# Nanobody recognition of a MoaD/ThiS family protein

The surface covered by this nanobody, on a MoaD/ThiS family protein, centred on an exposed β-strand. Loops carrying acidic residues lay at either end of the strand, and helical residues flanked it. All structures and binding outcomes described here were computed by a model, and none was measured.

Target sequence: MPIHVKLFGDLRKKVDETISGTASLRLNVDDPEIERISDFLKKFNIGENEVYHIFVNTRYAGLTKKVKDGDKVSLFPANMSVLYKWYFKREENE

Starting nanobody: QVQLQESGGGLVQPGGSLRLSCAASGTGSSLPNAGWYRQAPGKERELVASIYDPYYNVYAESVEGRFTISRDNVKNTLYLQMNSLKPEDTAMYYCRDLDTDSWGQGTQVTVSS

Here is the predicted structure of the unmutated complex.
């Protein structure tokens, strides 16, 4: 069972350079080498300074947070730090 | 060089289902890293779903939960199962080999009552 990752803003371009618009990108990741948030960042060549907020199952988390199958991870870039509260409000209503 | 041929498009009513296929042929035709993109009239081409075998799949927010990307290693065929289709899914759908940056010619999907 994979972990479910949402990438916001320019973090999405680490997966698809052609991405446009504002909607999040949704990943299902089934890689046994990914045990913590920091492992995910390394896999996708995301620098620690490119991520401002990390959420796991709607709770704020750090780079060392362990992840397990079924976890829902959200990663926000530095230039979207103000918008993460609005995003979670919208997602709860959807 | 990889040659891609999409099929499976058509006219369907809202709420219906379609399964798109993309057959790959030619040198390097396994499609381990491949995706579906779509373009509606007057809009930019957008990512729908992609697969990076064996580690992860990617979905646009607008199709998550309704579309499923998959691949048949034996047939070298990429699939997109599209359920709960909506009028806004109407577009030309293109297969893309992400390793070679090759595109198919597209298959039309029209969702209309």
């Amino acid at each position: 069972m994979p972990i479910h990752v949402k990438l916001f803003g320019d973090l999405r371009k680490k997966v698809d350079e052609t991405i446009s618009g504002t909607a999040s990108l949704r990943l299902n990741v089934d890689d046994p080498e990914i045990e913590r948030i920091s492992d995910f960042l390394k896999k996708f060549n995301i620098g620690e300074n490119e991520v401002y907020h990390i959420f796991v199952n709607t709770r704020y988390a750090g780079l060392t947070k362990k992840v397990k199958d079924g976890d829902k991870v959200s990663l926000f870039p530095a230039n979207m730090s103000v918008l993460y509260k609005w995003y979670f409000k919208r997602e709860e209503n959807e | 060089q990889v040659q891609l041929q999409e099929s499976g498009g058509g006219l369907v009513q809202p709420g219906g289902s379609l399964r798109l296929s993309c057959a790959a042929s030619g040198t390097g035709s396994s499609l381990p890293n491949a995706g579906w993109y779509r373009q509606a009239p007057g809009k930019e081409r957008e990512l729908v779903a992609s697969i990076y075998d064996p580690y992860y799949n990617v979905y646009a927010e607008s199709v998550e939960g309704r579309f499923t990307i998959s691949r048949d290693n034996v047939k070298n065929t990429l699939y997109l199962q599209m359920n709960s289709l909506k009028p806004e899914d109407t577009a030309m759908y293109y297969c893309r080999d992400l390793d070679t940056d090759s595109w198919g010619q597209g298959t039309q999907v029209t969702v209309s009552s």

Residues are numbered sequentially along each chain, not by an antibody convention. At the start, the binder's CDR2 ran along the target strand, with backbone hydrogen bonds from binder Y55, N57 and Y59 to target D30, N28 and R26, respectively. Binder Y56 rested on target V29 and F44, and binder V58 on target V15, L25 and L27. In the binder's framework, Y37 and L47 met target D16, while E61 and E64 formed salt bridges with target R26. Each variant was made by mutating the running best and was compared with it.

1. The predicted binding call for Y56R, in CDR2, was a large loss. The tyrosine had lain against target V29 and F44, whereas with arginine the model could not place the binder with confidence. A flexible, charged side chain was probably a poor substitute for a ring on this nonpolar patch. The starting design remained the running best.

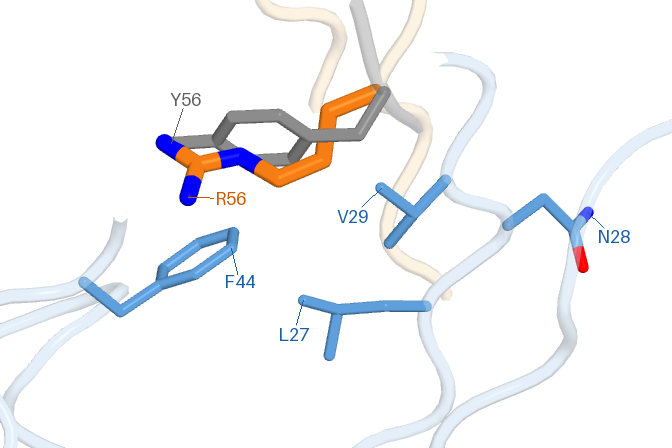
Y56R laid onto the earlier pose near target V29 and F44, with the old side chain gray, the new one orange and target residues blue. Throughout, dashed lines are the polar contacts of just the one model drawn; the text goes by what most predictions agree on, which may be fewer bonds.

2. With L98K swapped into CDR3, the nanobody became a stronger predicted binder. The leucine had made no lasting contact, but the lysine formed a salt bridge with target D16 and a hydrogen bond to the backbone of target V15. Salt bridges also appeared from binder R96 to target E17 and from binder D53 to target K43. A positive charge seemed to suit the acidic loop, and L98K was carried forward.

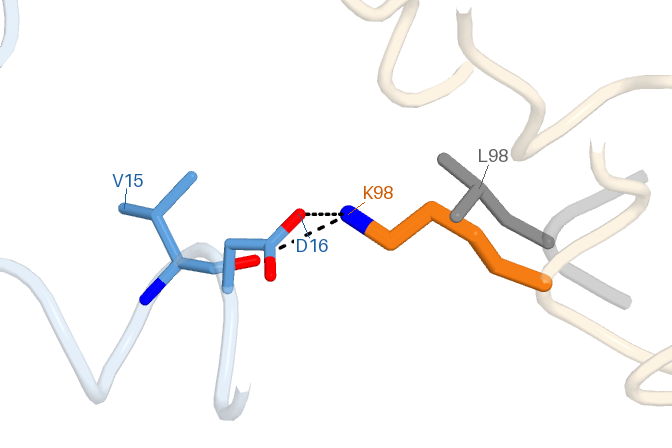
L98K beside target V15 and D16.

3. For Y52I, in CDR2, the verdict on predicted binding was a large improvement. In the running best the tyrosine now leaned on target F44, and the isoleucine did likewise. Binder E61 gained packing against target R26, while binder D53 lost its salt bridge. A compact aliphatic group may have fitted better beside the phenylalanine, though the contacts did not explain so large a gain. Y52I was kept.

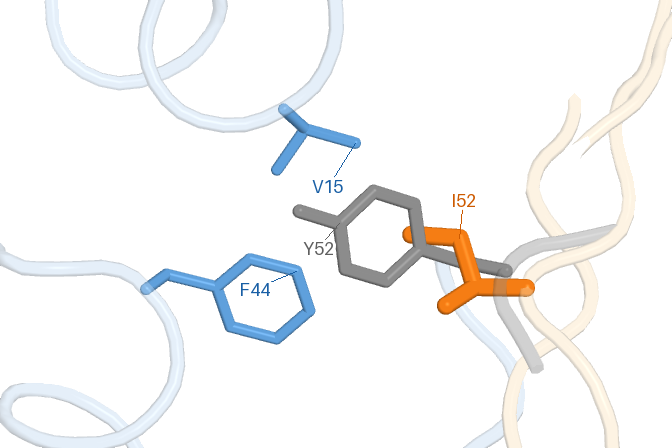
Y52I with target V15 and F44.

4. The call for Y55W, in CDR2, was essentially no change in predicted binding. Like the tyrosine, the tryptophan lay against target D30, D31 and P32 and kept the backbone hydrogen bond to D30. The larger ring reached no new partner, and the mutation was not retained.

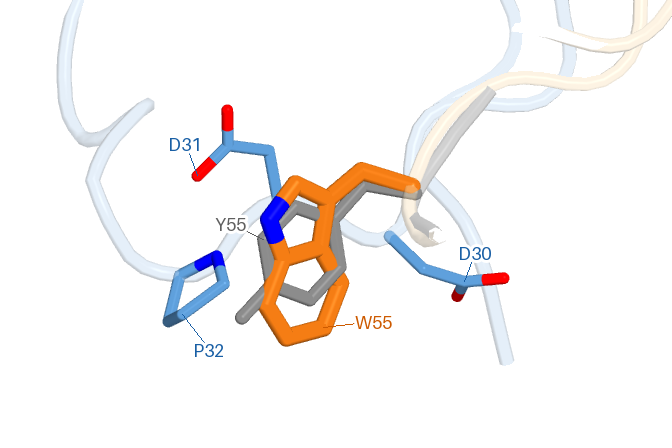
Y55W against target D30, D31 and P32.

5. With Y59T in CDR2, the nanobody was predicted to bind much like the running best. Both residues hydrogen-bonded to target R26 backbone to backbone. Such a bond needs no aromatic ring, which probably explained the tolerance. The running best kept Y59.

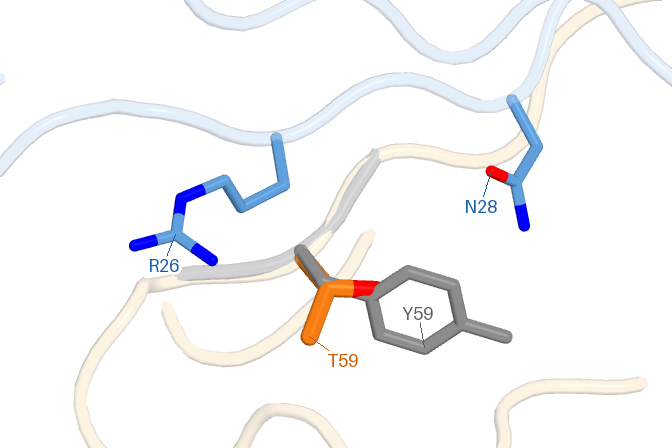
Y59T near target R26 and N28.

6. For Y55D, predicted binding held about steady. The aspartate preserved the backbone bond to target D30 and the packing on D30 and D31, but lost touch with P32 and put a negative charge near D31. That neither drawback registered suggested that the main chain mattered more here than the side chain. The mutation was set aside.

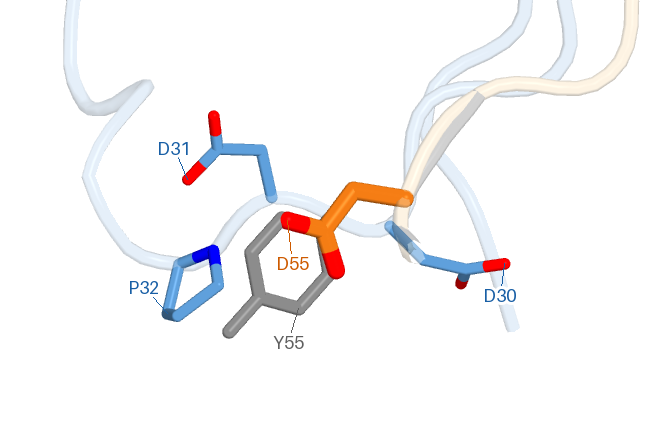
Y55D beside target D30, D31 and P32.

7. The predicted call for Y55F together with Y56L was a large loss. F55 reproduced the contacts of the tyrosine it replaced. Binder Y56 had by now settled against target V29, D31, K43 and F44, with a hydrogen bond to D31; leucine kept the rest but lost D31 entirely. This made position 56 the likelier cause, although neither mutation was tested alone. Both were dropped.

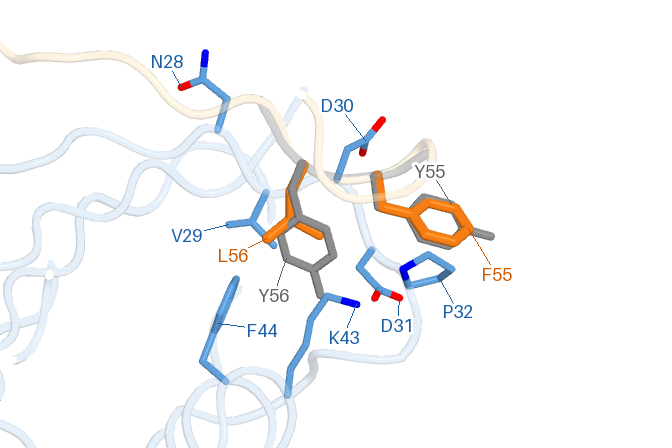
Y55F and Y56L near target V29, D30, D31, P32, K43 and F44.

8. With K98I swapped in, the nanobody ended up a much weaker predicted binder. Isoleucine could form neither the salt bridge to target D16 nor the hydrogen bond to the V15 backbone, and it found no stable contact in their place. Binder I52 also left target F44, and the return of the bridge from binder D53 to target K43 did not compensate. K98 stayed, its charged tip apparently important.

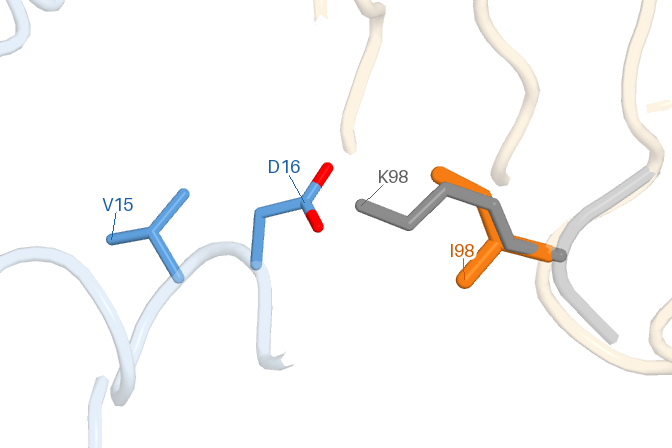
K98I beside target V15 and D16.

9. For Y56K with Y59V, the verdict on predicted binding was far worse. No reliable pose emerged to compare with the packing of binder Y56 or the backbone bond of binder Y59. Position 59 had accepted threonine, which resembles valine in shape, while position 56 had fared badly with arginine. Lysine was therefore the more plausible cause, though it was not isolated, and neither mutation was kept.

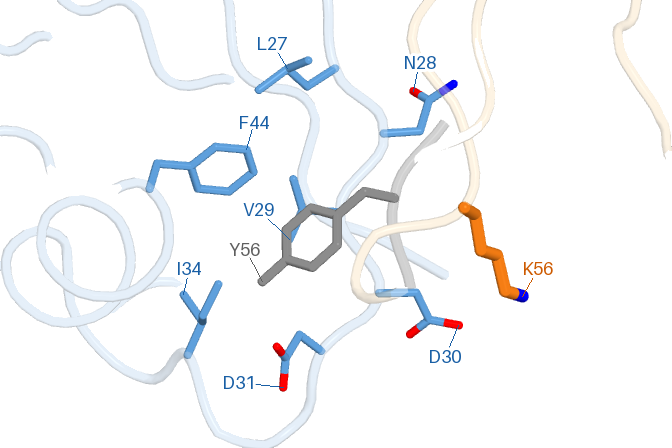
Y56K near target L27, V29, D31 and F44.

10. The predicted call for P54E with N57E, both in CDR2, was a gain. Position 54 had no persistent target contact before or after, and E57 kept the asparagine's backbone bond to target N28. The salt bridge from binder D53 to target K43 reappeared. Removing the proline may have let the loop relax, but that bridge had also appeared in a variant that fared badly, and neither mutation could be credited alone. Both entered the running best.

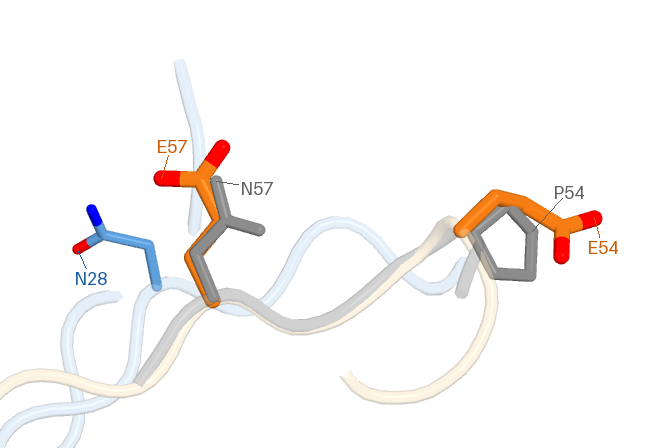
N57E and P54E, shown with target N28.

11. With Y56W and Y59F swapped in, the nanobody became a much weaker predicted binder. W56 kept the tyrosine's contacts, including a hydrogen bond to target D31, and also reached target I34 and F40. F59 kept the backbone bond to target R26, and binder E57 added a hydrogen bond to target N28. However, binder Y55 lost its backbone bond to target D30 and its packing on P32. The bulkier ring may have pried that end of CDR2 away, though its effect was not tested separately. The pair was discarded.

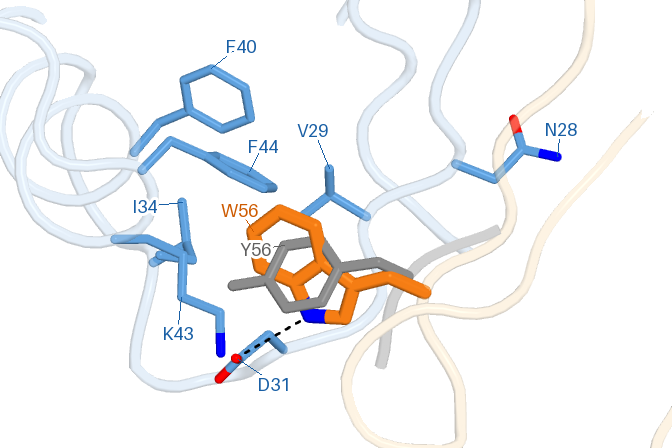
Y56W among target V29, D31, I34, F40, K43 and F44.

12. For E57T, predicted binding stayed about level. Threonine retained the backbone bond to target N28 and added a further hydrogen bond to that residue. The addition brought no evident benefit, perhaps because it only replaced a bond to water. E57 remained.

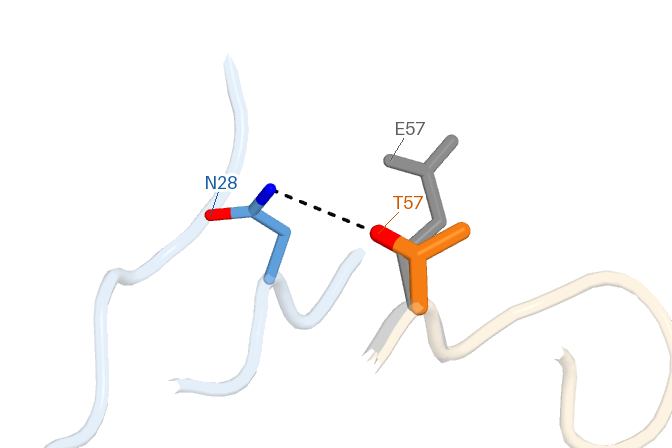
E57T next to target N28.

13. The predicted call for K98Y was a large loss. Lysine had held target D16 and the V15 backbone, but with tyrosine the binder had no dependable pose. As with leucine and isoleucine, the side chain offered no positive charge to the acidic loop, a likely reason why all fared worse than lysine. K98 was retained.

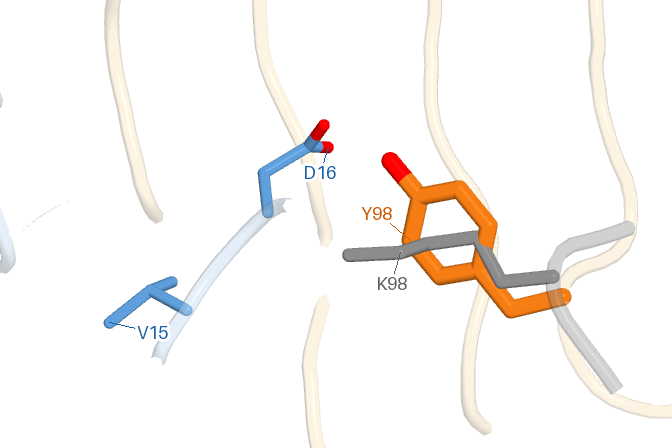
K98Y laid onto the earlier pose beside target V15 and D16.

14. With Y55Q and the CDR3 mutation R96K, the nanobody ended up a far weaker predicted binder. Q55 only grazed target D30 and D31, without the backbone bond, and K96 lost the arginine's salt bridge to target E17 despite having the same charge. Binder I52 left target F44, while binder L47 gained contact with target L25. The grip seemed to have loosened at both ends, so the cost could not be assigned to either mutation. Neither was kept.

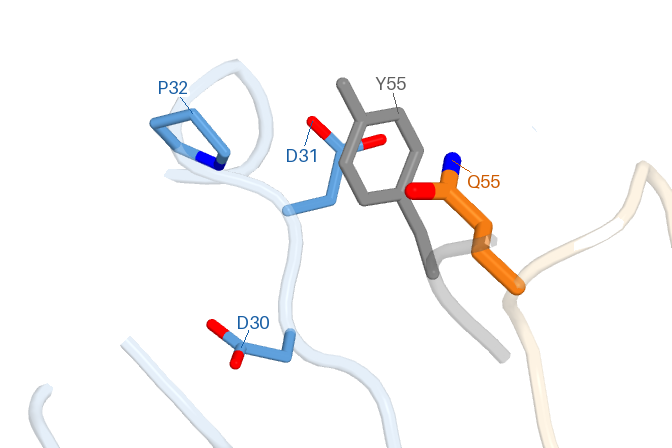
Y55Q near target D30, D31 and P32.

15. For Y56Q, the verdict on predicted binding was worse. Glutamine still lay against target V29, K43 and F44, but traded the contacts with D31 for a hydrogen bond to the D30 backbone. Binder Y55 lost its own backbone bond and its packing on target D30 and D31, while binder D53 packed on target K43 and came close to the like-charged D31. The amide apparently could not hold the loop as the tyrosine had, and Y56 stayed.

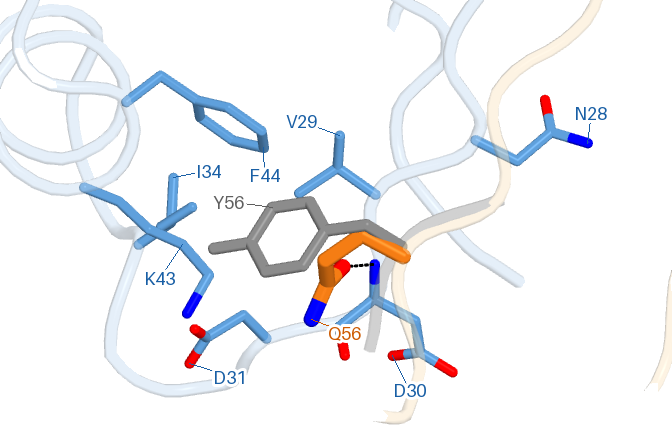
Y56Q among target V29, D30, D31, K43 and F44.

16. The call for E57R was essentially no change in predicted binding. The backbone bond to target N28 survived the reversal of charge. Together with the threonine result, this suggested that the position acted through its main chain and had no special need for glutamate. The running best was unchanged.

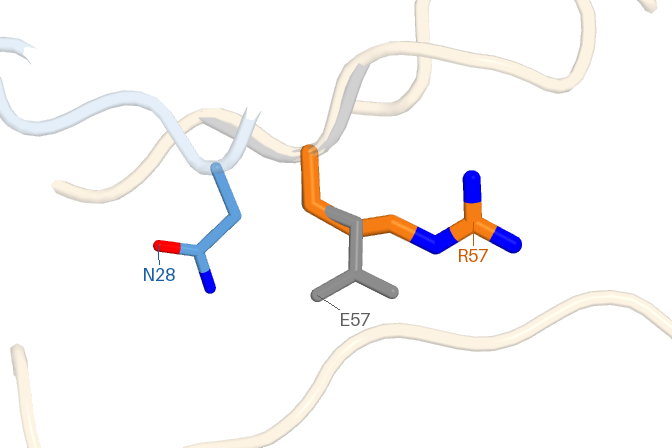
E57R next to target N28.

17. With Y56E swapped in, the nanobody became a much weaker predicted binder. The model found no trustworthy pose. Glutamate lacked the ring that had covered target V29 and F44, and would probably have been repelled by target D31, the tyrosine's hydrogen-bond partner. The mutation was not adopted.

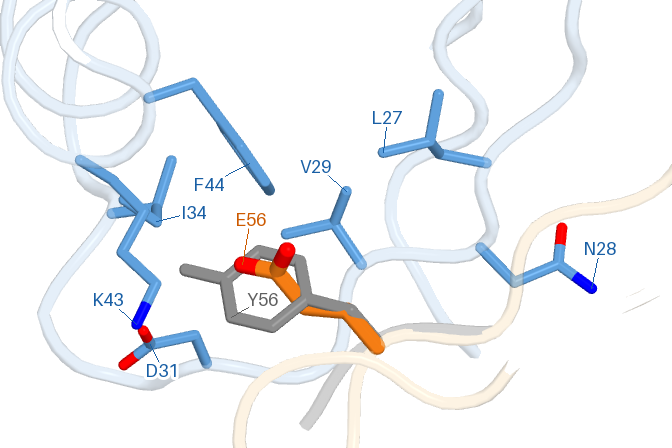
Y56E laid onto the earlier pose near target V29, D31, K43 and F44.

The best design overall was variant 10, carrying Y52I, P54E, N57E and L98K. Its interface was modelled with confidence, and it was predicted to bind far better than the starting nanobody.

Final nanobody: QVQLQESGGGLVQPGGSLRLSCAASGTGSSLPNAGWYRQAPGKERELVASIIDEYYEVYAESVEGRFTISRDNVKNTLYLQMNSLKPEDTAMYYCRDKDTDSWGQGTQVTVSS

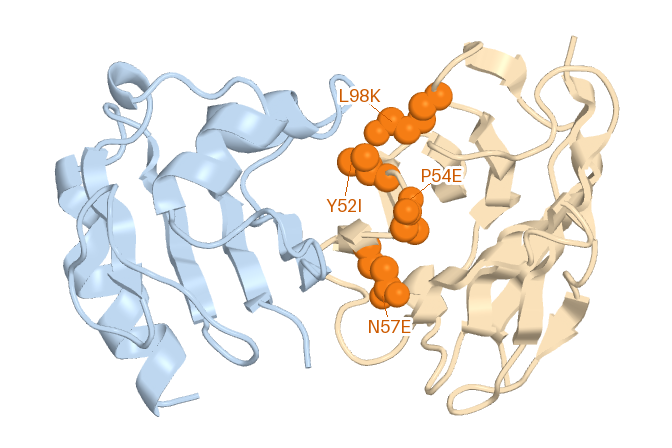
The whole final complex, with the target pale blue, the binder pale orange and the side chains that differ from the start as orange spheres.

For this target, the predictions favored a CDR2 paired backbone to backbone with target R26, N28 and D30, supported by nonpolar packing and complementary charge. Binder position 56 did best as tyrosine, with a ring to cover target V29 and F44 and a hydroxyl for D31. Every variant with a charged, smaller or bulkier residue there fared worse. Isoleucine was preferred to tyrosine at binder position 52, beside target F44. At the acidic loop, the predictions favored binder K98 against target D16 and the V15 backbone, and argued against aliphatic or aromatic replacements. Binder R96, facing target E17, seemed worth keeping, though it was never changed alone.

Binder positions 55, 57 and 59 accepted quite different side chains in variants that preserved their backbone bonds, and the glutamates at 54 and 57 were supported only as a pair. Binder V58 and the framework contacts of Y37, L47, E61 and E64 also carried the interface but were never varied. The predictions gave no support to adding contacts at the expense of backbone pairing: every variant modelled without the bond from binder position 55 to target D30 was expected to bind more weakly.